# Mutating a helical minibinder against a phage protein

The starting design is a 78-residue helical minibinder, and it has no well-defined place to sit on its target, a phage protein. All structures and binding effects here are computed estimates, and only experiments could confirm them.

Target sequence: MSVINVTMEELHEKLSKCIAGERLLIDQDGNRFSARIQHVGMTGVKVIPETDIKNSTHEPGDVEGTTVPYEDIWELEVKGVVYSRLFDKA

Starting binder sequence: SAAEREREFRRLMEAVRRRLEQIKAAPGDPALFRRLKAEIMANLKGLVDLVLESGSEEWRDEVLALYREARRVFRAFQ

Backbone model:
């Protein structure tokens, strides 16, 4: 399995092609979790962690997302493709 | 010096390998897993710095292979 190395700009470009609600697996500074895209920003991606979705009462619009800065992301998996910032974080 | 850089590179590579073996040897200990993962990630940061300072494609390939192995171990043993 190959890991595609990306810069922050390239990660933004890849995520910009995704739709809202798409599932991400994120490694944010060593903390791995799954989440759904709410909004792809220039310097980070706003996501709703899947545990928050499971625990919400019933209204998707009532779940406030959290922004994950691209600079915090070690690795991100979307649509079965793994993007790594290992060589960009140095 | 280049010799000092190579010694540190080999030391960090081995430190990561040892910690990966520790994870595999003690499944079911979440506190140990989290500590070892954090130490591995810190060592990987140091290895990346050495790769970039050296410009070595060989070291780059070694670090990428080790990172891929670490990912497999983390997913299997978390």
């Amino acid at each position: 399995m190959s890991v595609i190395n990306v810069t922050m700009e390239e990660l933004h470009e890849k995520l910009s092609k995704c739709i809202a609600g798409e599932r991400l697996l994120i490694d944010q500074d060593g903390n791995r979790f799954s989440a759904r895209i709410q909004h792809v920003g220039m310097t980070g991606v706003k996501v709703i962690p899947e545990t928050d979705i499971k625990n919400s009462t019933h209204e998707p619009g009532d779940v406030e997302g959290t922004t994950v800065p691209y600079e915090d992301i070690w690795e991100l998996e979307v649509k079965g493709v793994v993007y790594s910032r290992l060589f960009d974080k140095a | 010096s280049a010799a000092e850089r190579e010694r540190e590179f080999r030391r960090l590579m081995e430190a990561v390998r040892r910690r990966l073996e520790q994870i595999k040897a003690a499944p079911g200990d979440p506190a140990l897993f989290r500590r070892l993962k954090a130490e591995i990630m810190a060592n990987l940061k140091g290895l990346v710095d050495l790769v970039l300072e050296s410009g070595s494609e060989e070291w780059r390939d070694e670090v990428l292979a080790l990172y891929r192995e670490a990912r497999r171990v983390f997913r299997a043993f978390q």

Each variant is built on the best design so far, which I call the reference, and compared with it. Mutations are always in the binder.

## Helices 2 and 3

The first variant combines D49->N in helix 2 with L64->V in helix 3, and is predicted to boost binding greatly. The binder now has a defined pose, with V64 against target F87 and N49 just grazing target A90, both loop residues. The shorter valine may fit better beside the aromatic ring, and removing the charge at 49 may help too, but their shares cannot be separated. This becomes the reference.

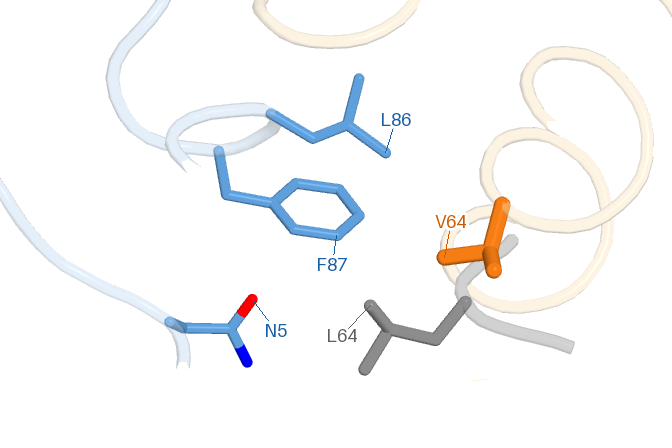
L64->V near target N5, L86 and F87, with the old side chain in gray, the new one in orange and target residues in blue. Here and below, any dashes link polar atoms that lie close in one sampled model; only those that persist from model to model count as bonds in the text.

For K45->H with R71->Y, the predicted effect is strongly negative, and the pose becomes uncertain. Binder K45 has no consistent contact in the reference. R71 forms a salt bridge with target E75, although it also lies near the positive target R32. Tyrosine gives up that bridge and adds a rigid ring, but histidine could also be responsible.

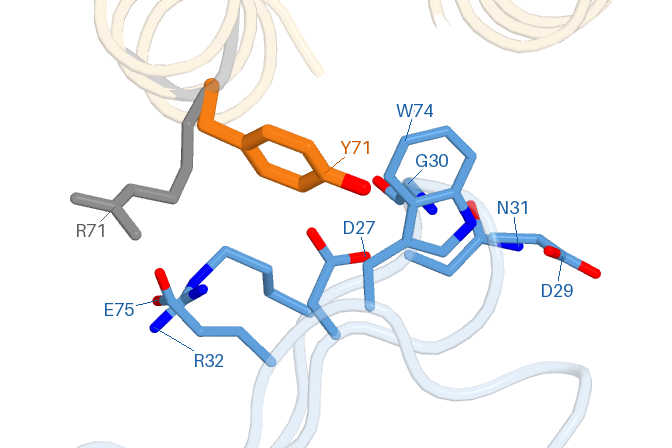
R71->Y with target D27, G30, R32 and E75 among its surroundings.

Pairing K37->D with M41->W is predicted to be very damaging, leaving no reliable placement. In the reference, binder K37 hydrogen-bonds to the backbone of target G30, and M41 rests on target W74. Aspartate cannot donate that bond and brings negative charge toward target D29, while tryptophan may be too bulky to replace a flexible methionine.

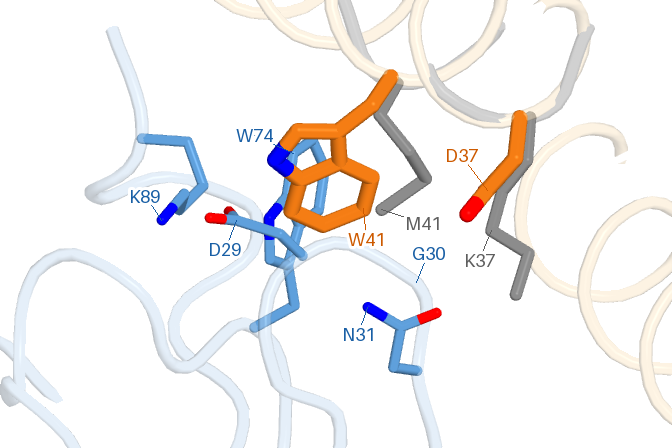
K37->D and M41->W beside target D29, G30, N31 and W74.

L44->P together with Y67->Q is predicted to diminish binding sharply, and no clear pose survives. Binder L44 makes no regular target contact, but proline tends to break a helix from within. Glutamine, meanwhile, removes the ring that Y67 lays against target L86. Either could be enough.

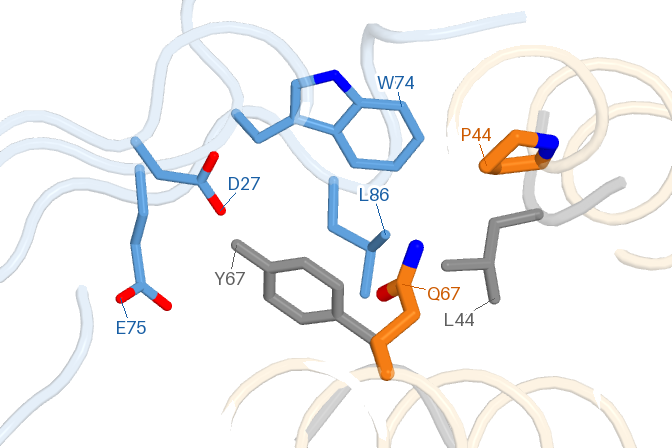
L44->P and Y67->Q near target D27, W74, E75 and L86.

The next variant carries K45->Q and V48->Y, with a large negative predicted effect. Its position on the target is unresolved. Binder V48 normally nestles against target L86 and F87, where a tyrosine may simply not fit. The loss of the lysine's charge at 45 could contribute as well.

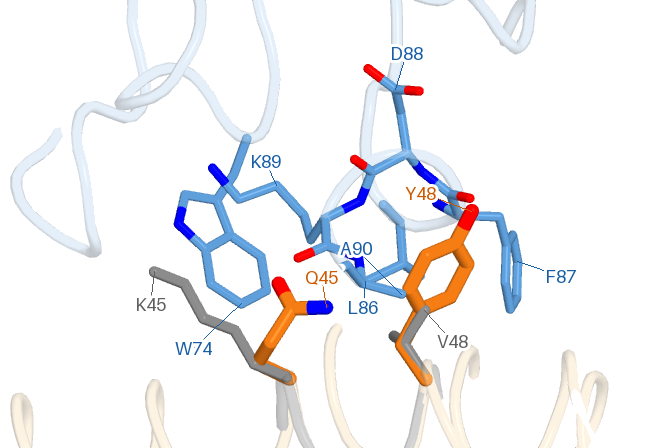
K45->Q and V48->Y with target W74, L86, F87 and K89.

## Around target W74 and G30

L44->I on its own is predicted to be highly damaging, and the binder no longer settles in one place. Since binder L44 has no persistent target contact, the contacts do not explain this. Isoleucine branches closer to the backbone, which might disturb packing in this particular sequence.

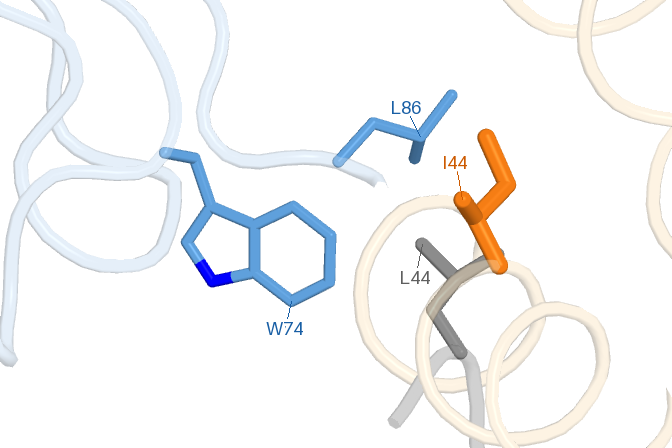
L44->I next to target W74 and L86.

With F74->Q in helix 3, predicted binding also falls steeply and the pose is lost. Binder F74 makes no dependable contact with the target at this stage. My inference is that its hydrophobic ring supports the helical bundle or the edge of the interface in a way that a polar amide cannot.

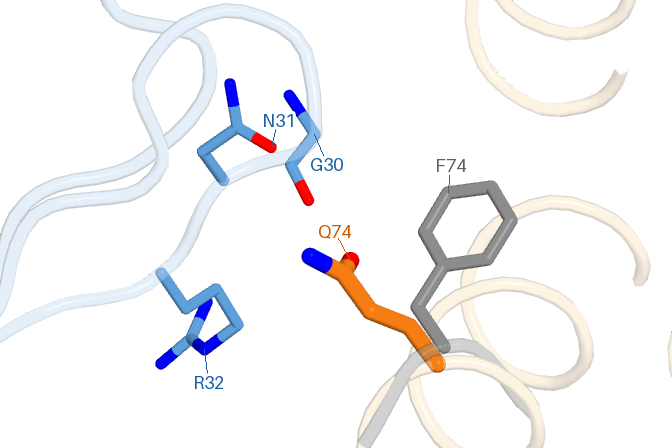
Binder F74->Q near target G30, N31 and R32.

The single mutation K37->F is predicted to diminish binding severely, again without a trustworthy pose. Phenylalanine has no side-chain donor to replace the lysine's hydrogen bond to the target G30 backbone. With nothing else changed, this suggests that the polar loop suits a long, positive donor better than a hydrophobic ring.

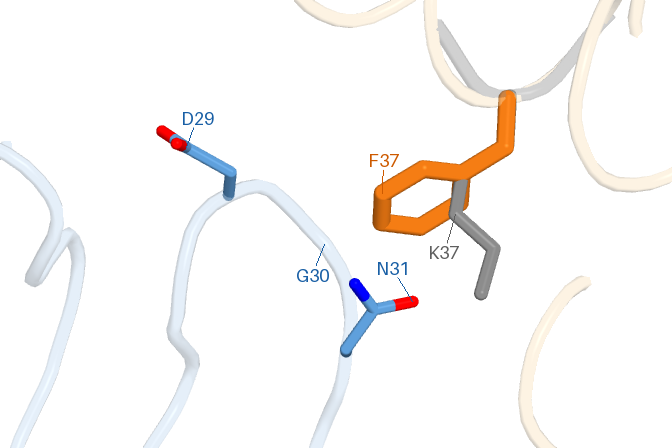
K37->F beside target D29, G30 and N31.

Combining L44->I with R71->M is predicted to be advantageous. Binder I44 now touches target W74, and M71 lies against target G30. The R71 salt bridge is gone, but binder R68 takes over the pairing with target E75, and N49 sits more closely on target A90. Methionine plausibly helps by keeping a long, flexible side chain while removing a positive charge near target R32.

Because L44->I alone fares so badly, R71->M is what turns the result around, though methionine is untested with the original leucine. Both mutations enter the reference.

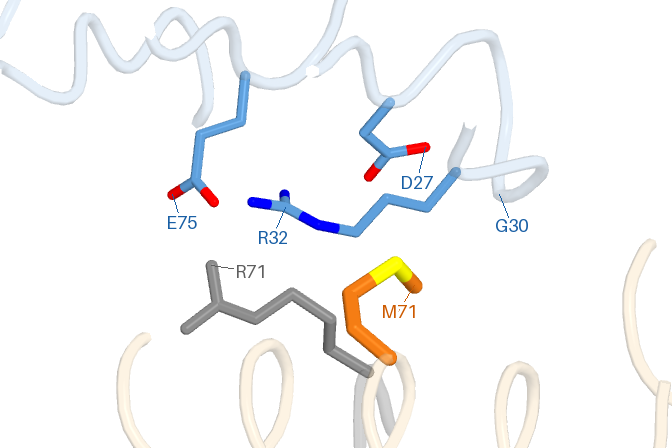
R71->M with target D27, G30, R32 and E75.

## Positions 49 and 52, and sites elsewhere on the binder

L52->N is predicted to be tolerated, with essentially no change. Leucine and asparagine both only skim target F87 and A90, so hydrophobicity here probably matters little. Binder V63 gains contact with target F87, while binder K45 loses its contact with target K89. The reference is kept.

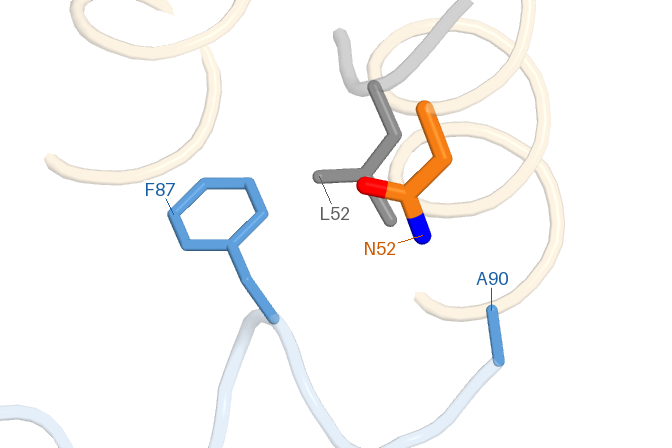
L52->N near target F87 and A90.

The predicted effect of R7->A is neutral. This position is in helix 1, and neither side chain engages the target. Alanine suits a helix well, so little is lost, but there is no gain to carry forward.

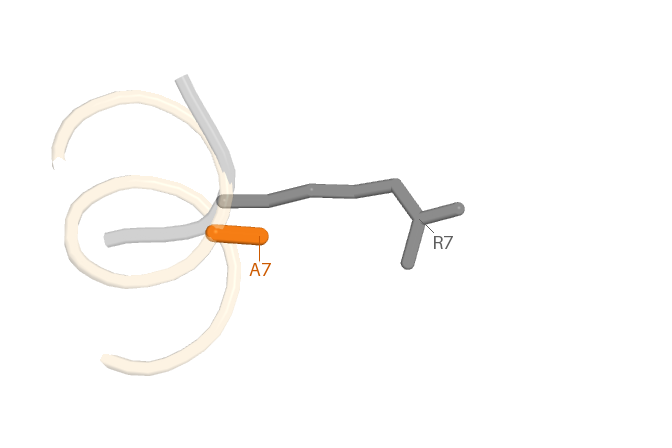
R7->A, with no target residue close enough to be drawn.

Making L52->V and Q78->H together leaves predicted binding about the same. Valine at 52 still brushes target A90 but no longer reaches F87, and the binder's terminal residue stays clear of the target either way. Binder Y67 picks up a contact with target E75, to no evident benefit. Neither mutation is retained.

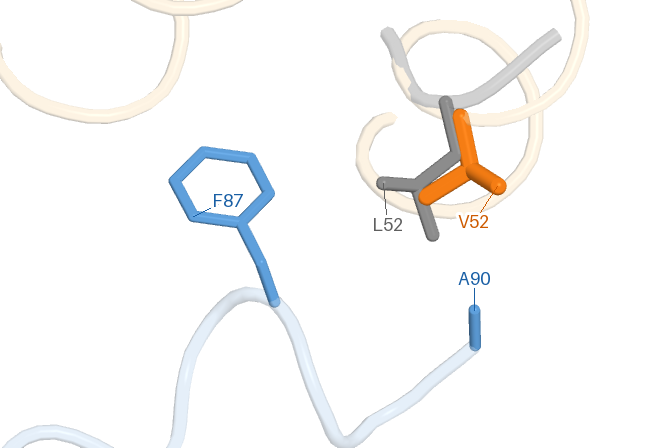
L52->V beside target F87 and A90.

N49->A is predicted to boost binding. Binder N49 packs against target A90, whereas alanine hardly reaches it, so extra contact is not the explanation. Alanine's stronger preference for a helix may help, as may avoiding a polar amide against a nonpolar neighbor. A49 becomes part of the reference.

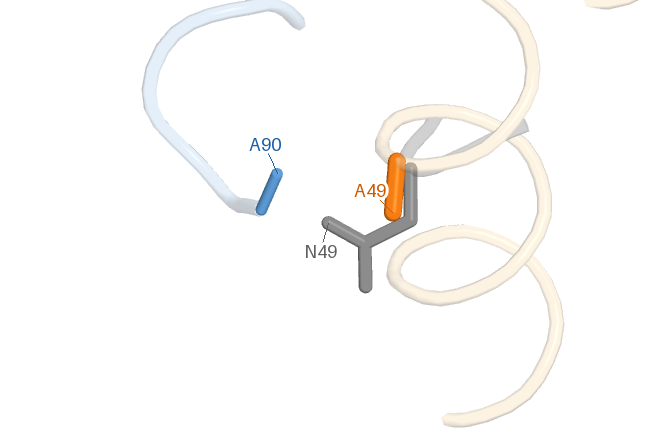
N49->A next to target A90.

A variant with P30->T in helix 2 and L66->I in helix 3 is predicted to be tolerated, with no net change. Neither binder position holds a target contact before or after. Elsewhere, binder V63 meets target F87 and binder K37 loses a hydrogen bond to target N31, which suggests that this particular bond is dispensable. The reference stays as it is.

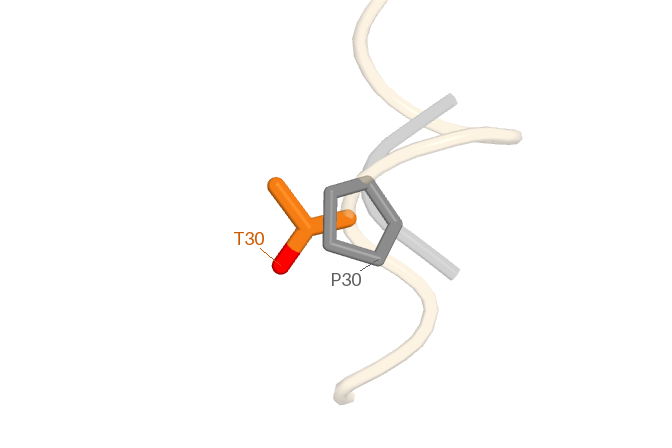
Binder P30->T, with no target residue within drawing range.

## Along helix 2

K37->I plus A49->D has a strongly negative predicted effect, and the pose cannot be pinned down. In the reference, binder K37 lies against target G30 and hydrogen-bonds to both its backbone and target N31. Isoleucine can make neither bond. Aspartate also restores the starting design's charge near target A90, so both mutations are suspects.

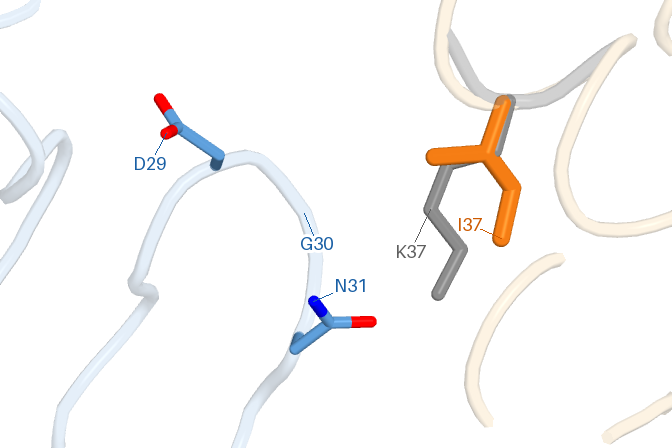
K37->I near target D29, G30 and N31.

M41->L with K45->Y is predicted to be severely damaging and yields no convincing pose. By now binder M41 spans target D29, G30 and W74, and K45 runs along target W74 and K89. Both are long and unbranched. A branched leucine and a rigid tyrosine may be unable to follow the same surfaces, though neither is tested alone.

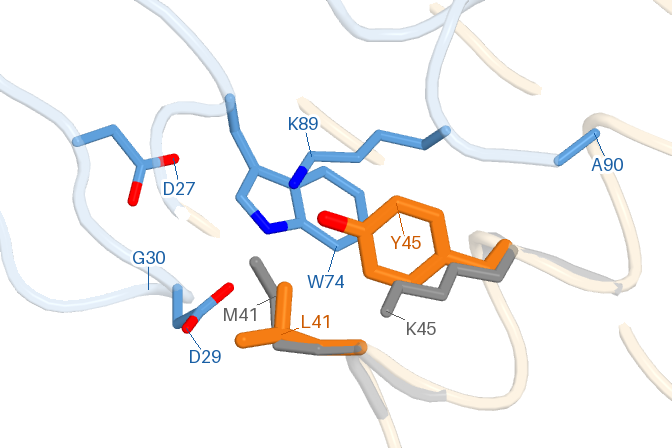
M41->L and K45->Y with target D29, G30, W74 and K89.

For K45->I and V48->T, the prediction is much diminished binding. Most contacts survive: binder I45 still meets target W74 and K89, and T48 still meets target L86 and F87. However, position 48 loses target A90, and binder F74 loses the contact it has acquired with target G30. Threonine resembles valine in shape but puts a hydroxyl into a hydrophobic patch, a likely cost that a similar set of contacts can hide. Losing the lysine may matter too.

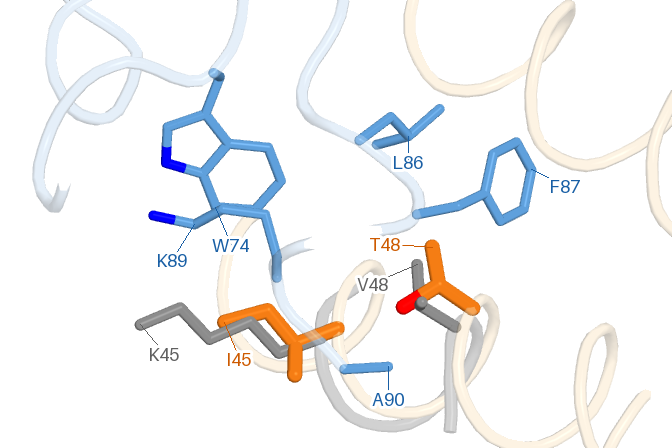
K45->I and V48->T among target W74, L86, F87, K89 and A90.

Introducing V48->I and A49->N is predicted to diminish binding. The larger I48 keeps target L86 and F87 and reaches W74 in place of A90, while N49 makes no lasting contact. Binder L52 gains target F87 and K89, but binder K45 loses target K89 and binder F74 loses target G30. Asparagine at 49 has already compared poorly with alanine, so isoleucine cannot be assigned the blame.

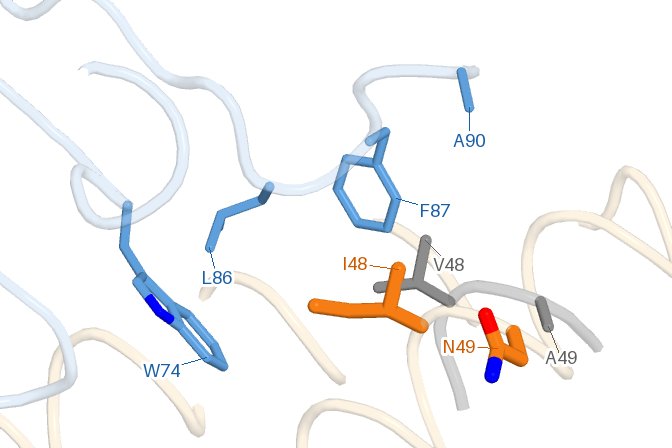
V48->I and A49->N near target W74, L86, F87 and A90.

K37->Q combined with V48->M has a negative predicted effect. Binder Q37 does not keep the lysine's hydrogen bonds, and M48 trades target L86, F87 and A90 for W74 and K89. The whole binder shifts: its V51 and R60 reach target A90, and R60 hydrogen-bonds to the target F87 backbone. At the same time, binder M41 leaves target D29 and W74, and binder K45 leaves target K89. The new contacts apparently do not make up for the old ones, and the reference is unchanged.

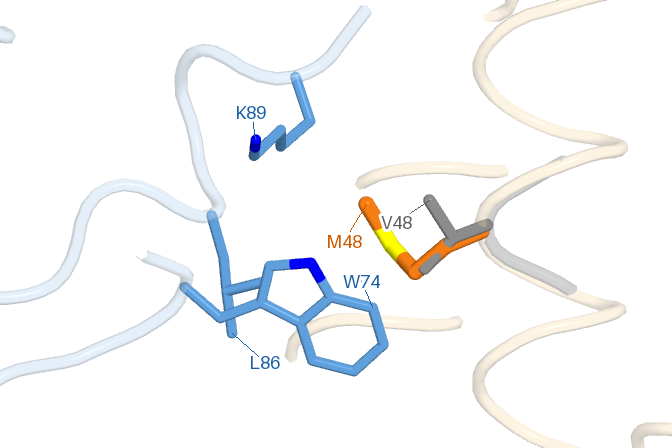
V48->M with target W74, L86 and K89.

## The resulting interface

The best design overall is the reference established by N49->A. Relative to the start it carries L44->I, D49->A, L64->V and R71->M. It has a confidently modelled interface and far better predicted binding.

Final binder sequence: SAAEREREFRRLMEAVRRRLEQIKAAPGDPALFRRLKAEIMANIKGLVALVLESGSEEWRDEVVALYREAMRVFRAFQ

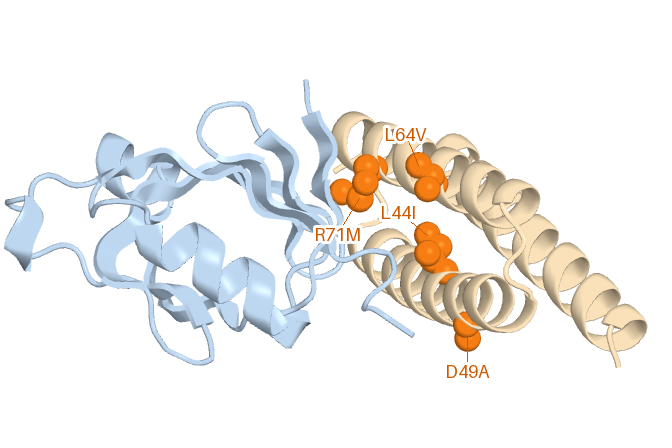
The final complex, with the target in pale blue, the binder in pale orange and side chains that differ from the start as orange spheres.

## What this target wants from a binder

The predictions favor hydrophobic packing from helices 2 and 3 over target W74, L86 and F87. Binder M41, I44 and the long stem of K45 cover W74. Binder V48 sits on L86 and F87, with V51, V64 and R60 also against F87. Binder Y67 bridges W74 and L86 and hydrogen-bonds to target D27. Small and nonpolar looks best at 48, and flexible at 41 and 45, although all replacements at these positions come paired with another mutation.

Around target G30, the predictions favor lysine at binder position 37 as a hydrogen-bond donor, phenylalanine at 74, and an uncharged methionine at 71 in combination with I44. Binder R68 supplies the salt bridge to target E75, while binder R75 remains near the like charge of target R32. Alanine is preferred at 49. Binder positions 7, 30, 52, 66 and 78 accept the substitutions tried with little predicted change.

The clearest things to avoid are a hydrophobic ring at binder position 37, a polar replacement for binder F74, and I44 while R71 is still present. Paired mutations also argue, less directly, against aspartate at 49, proline within helix 2, losing the Y67 ring, and bulky or polar side chains at 48.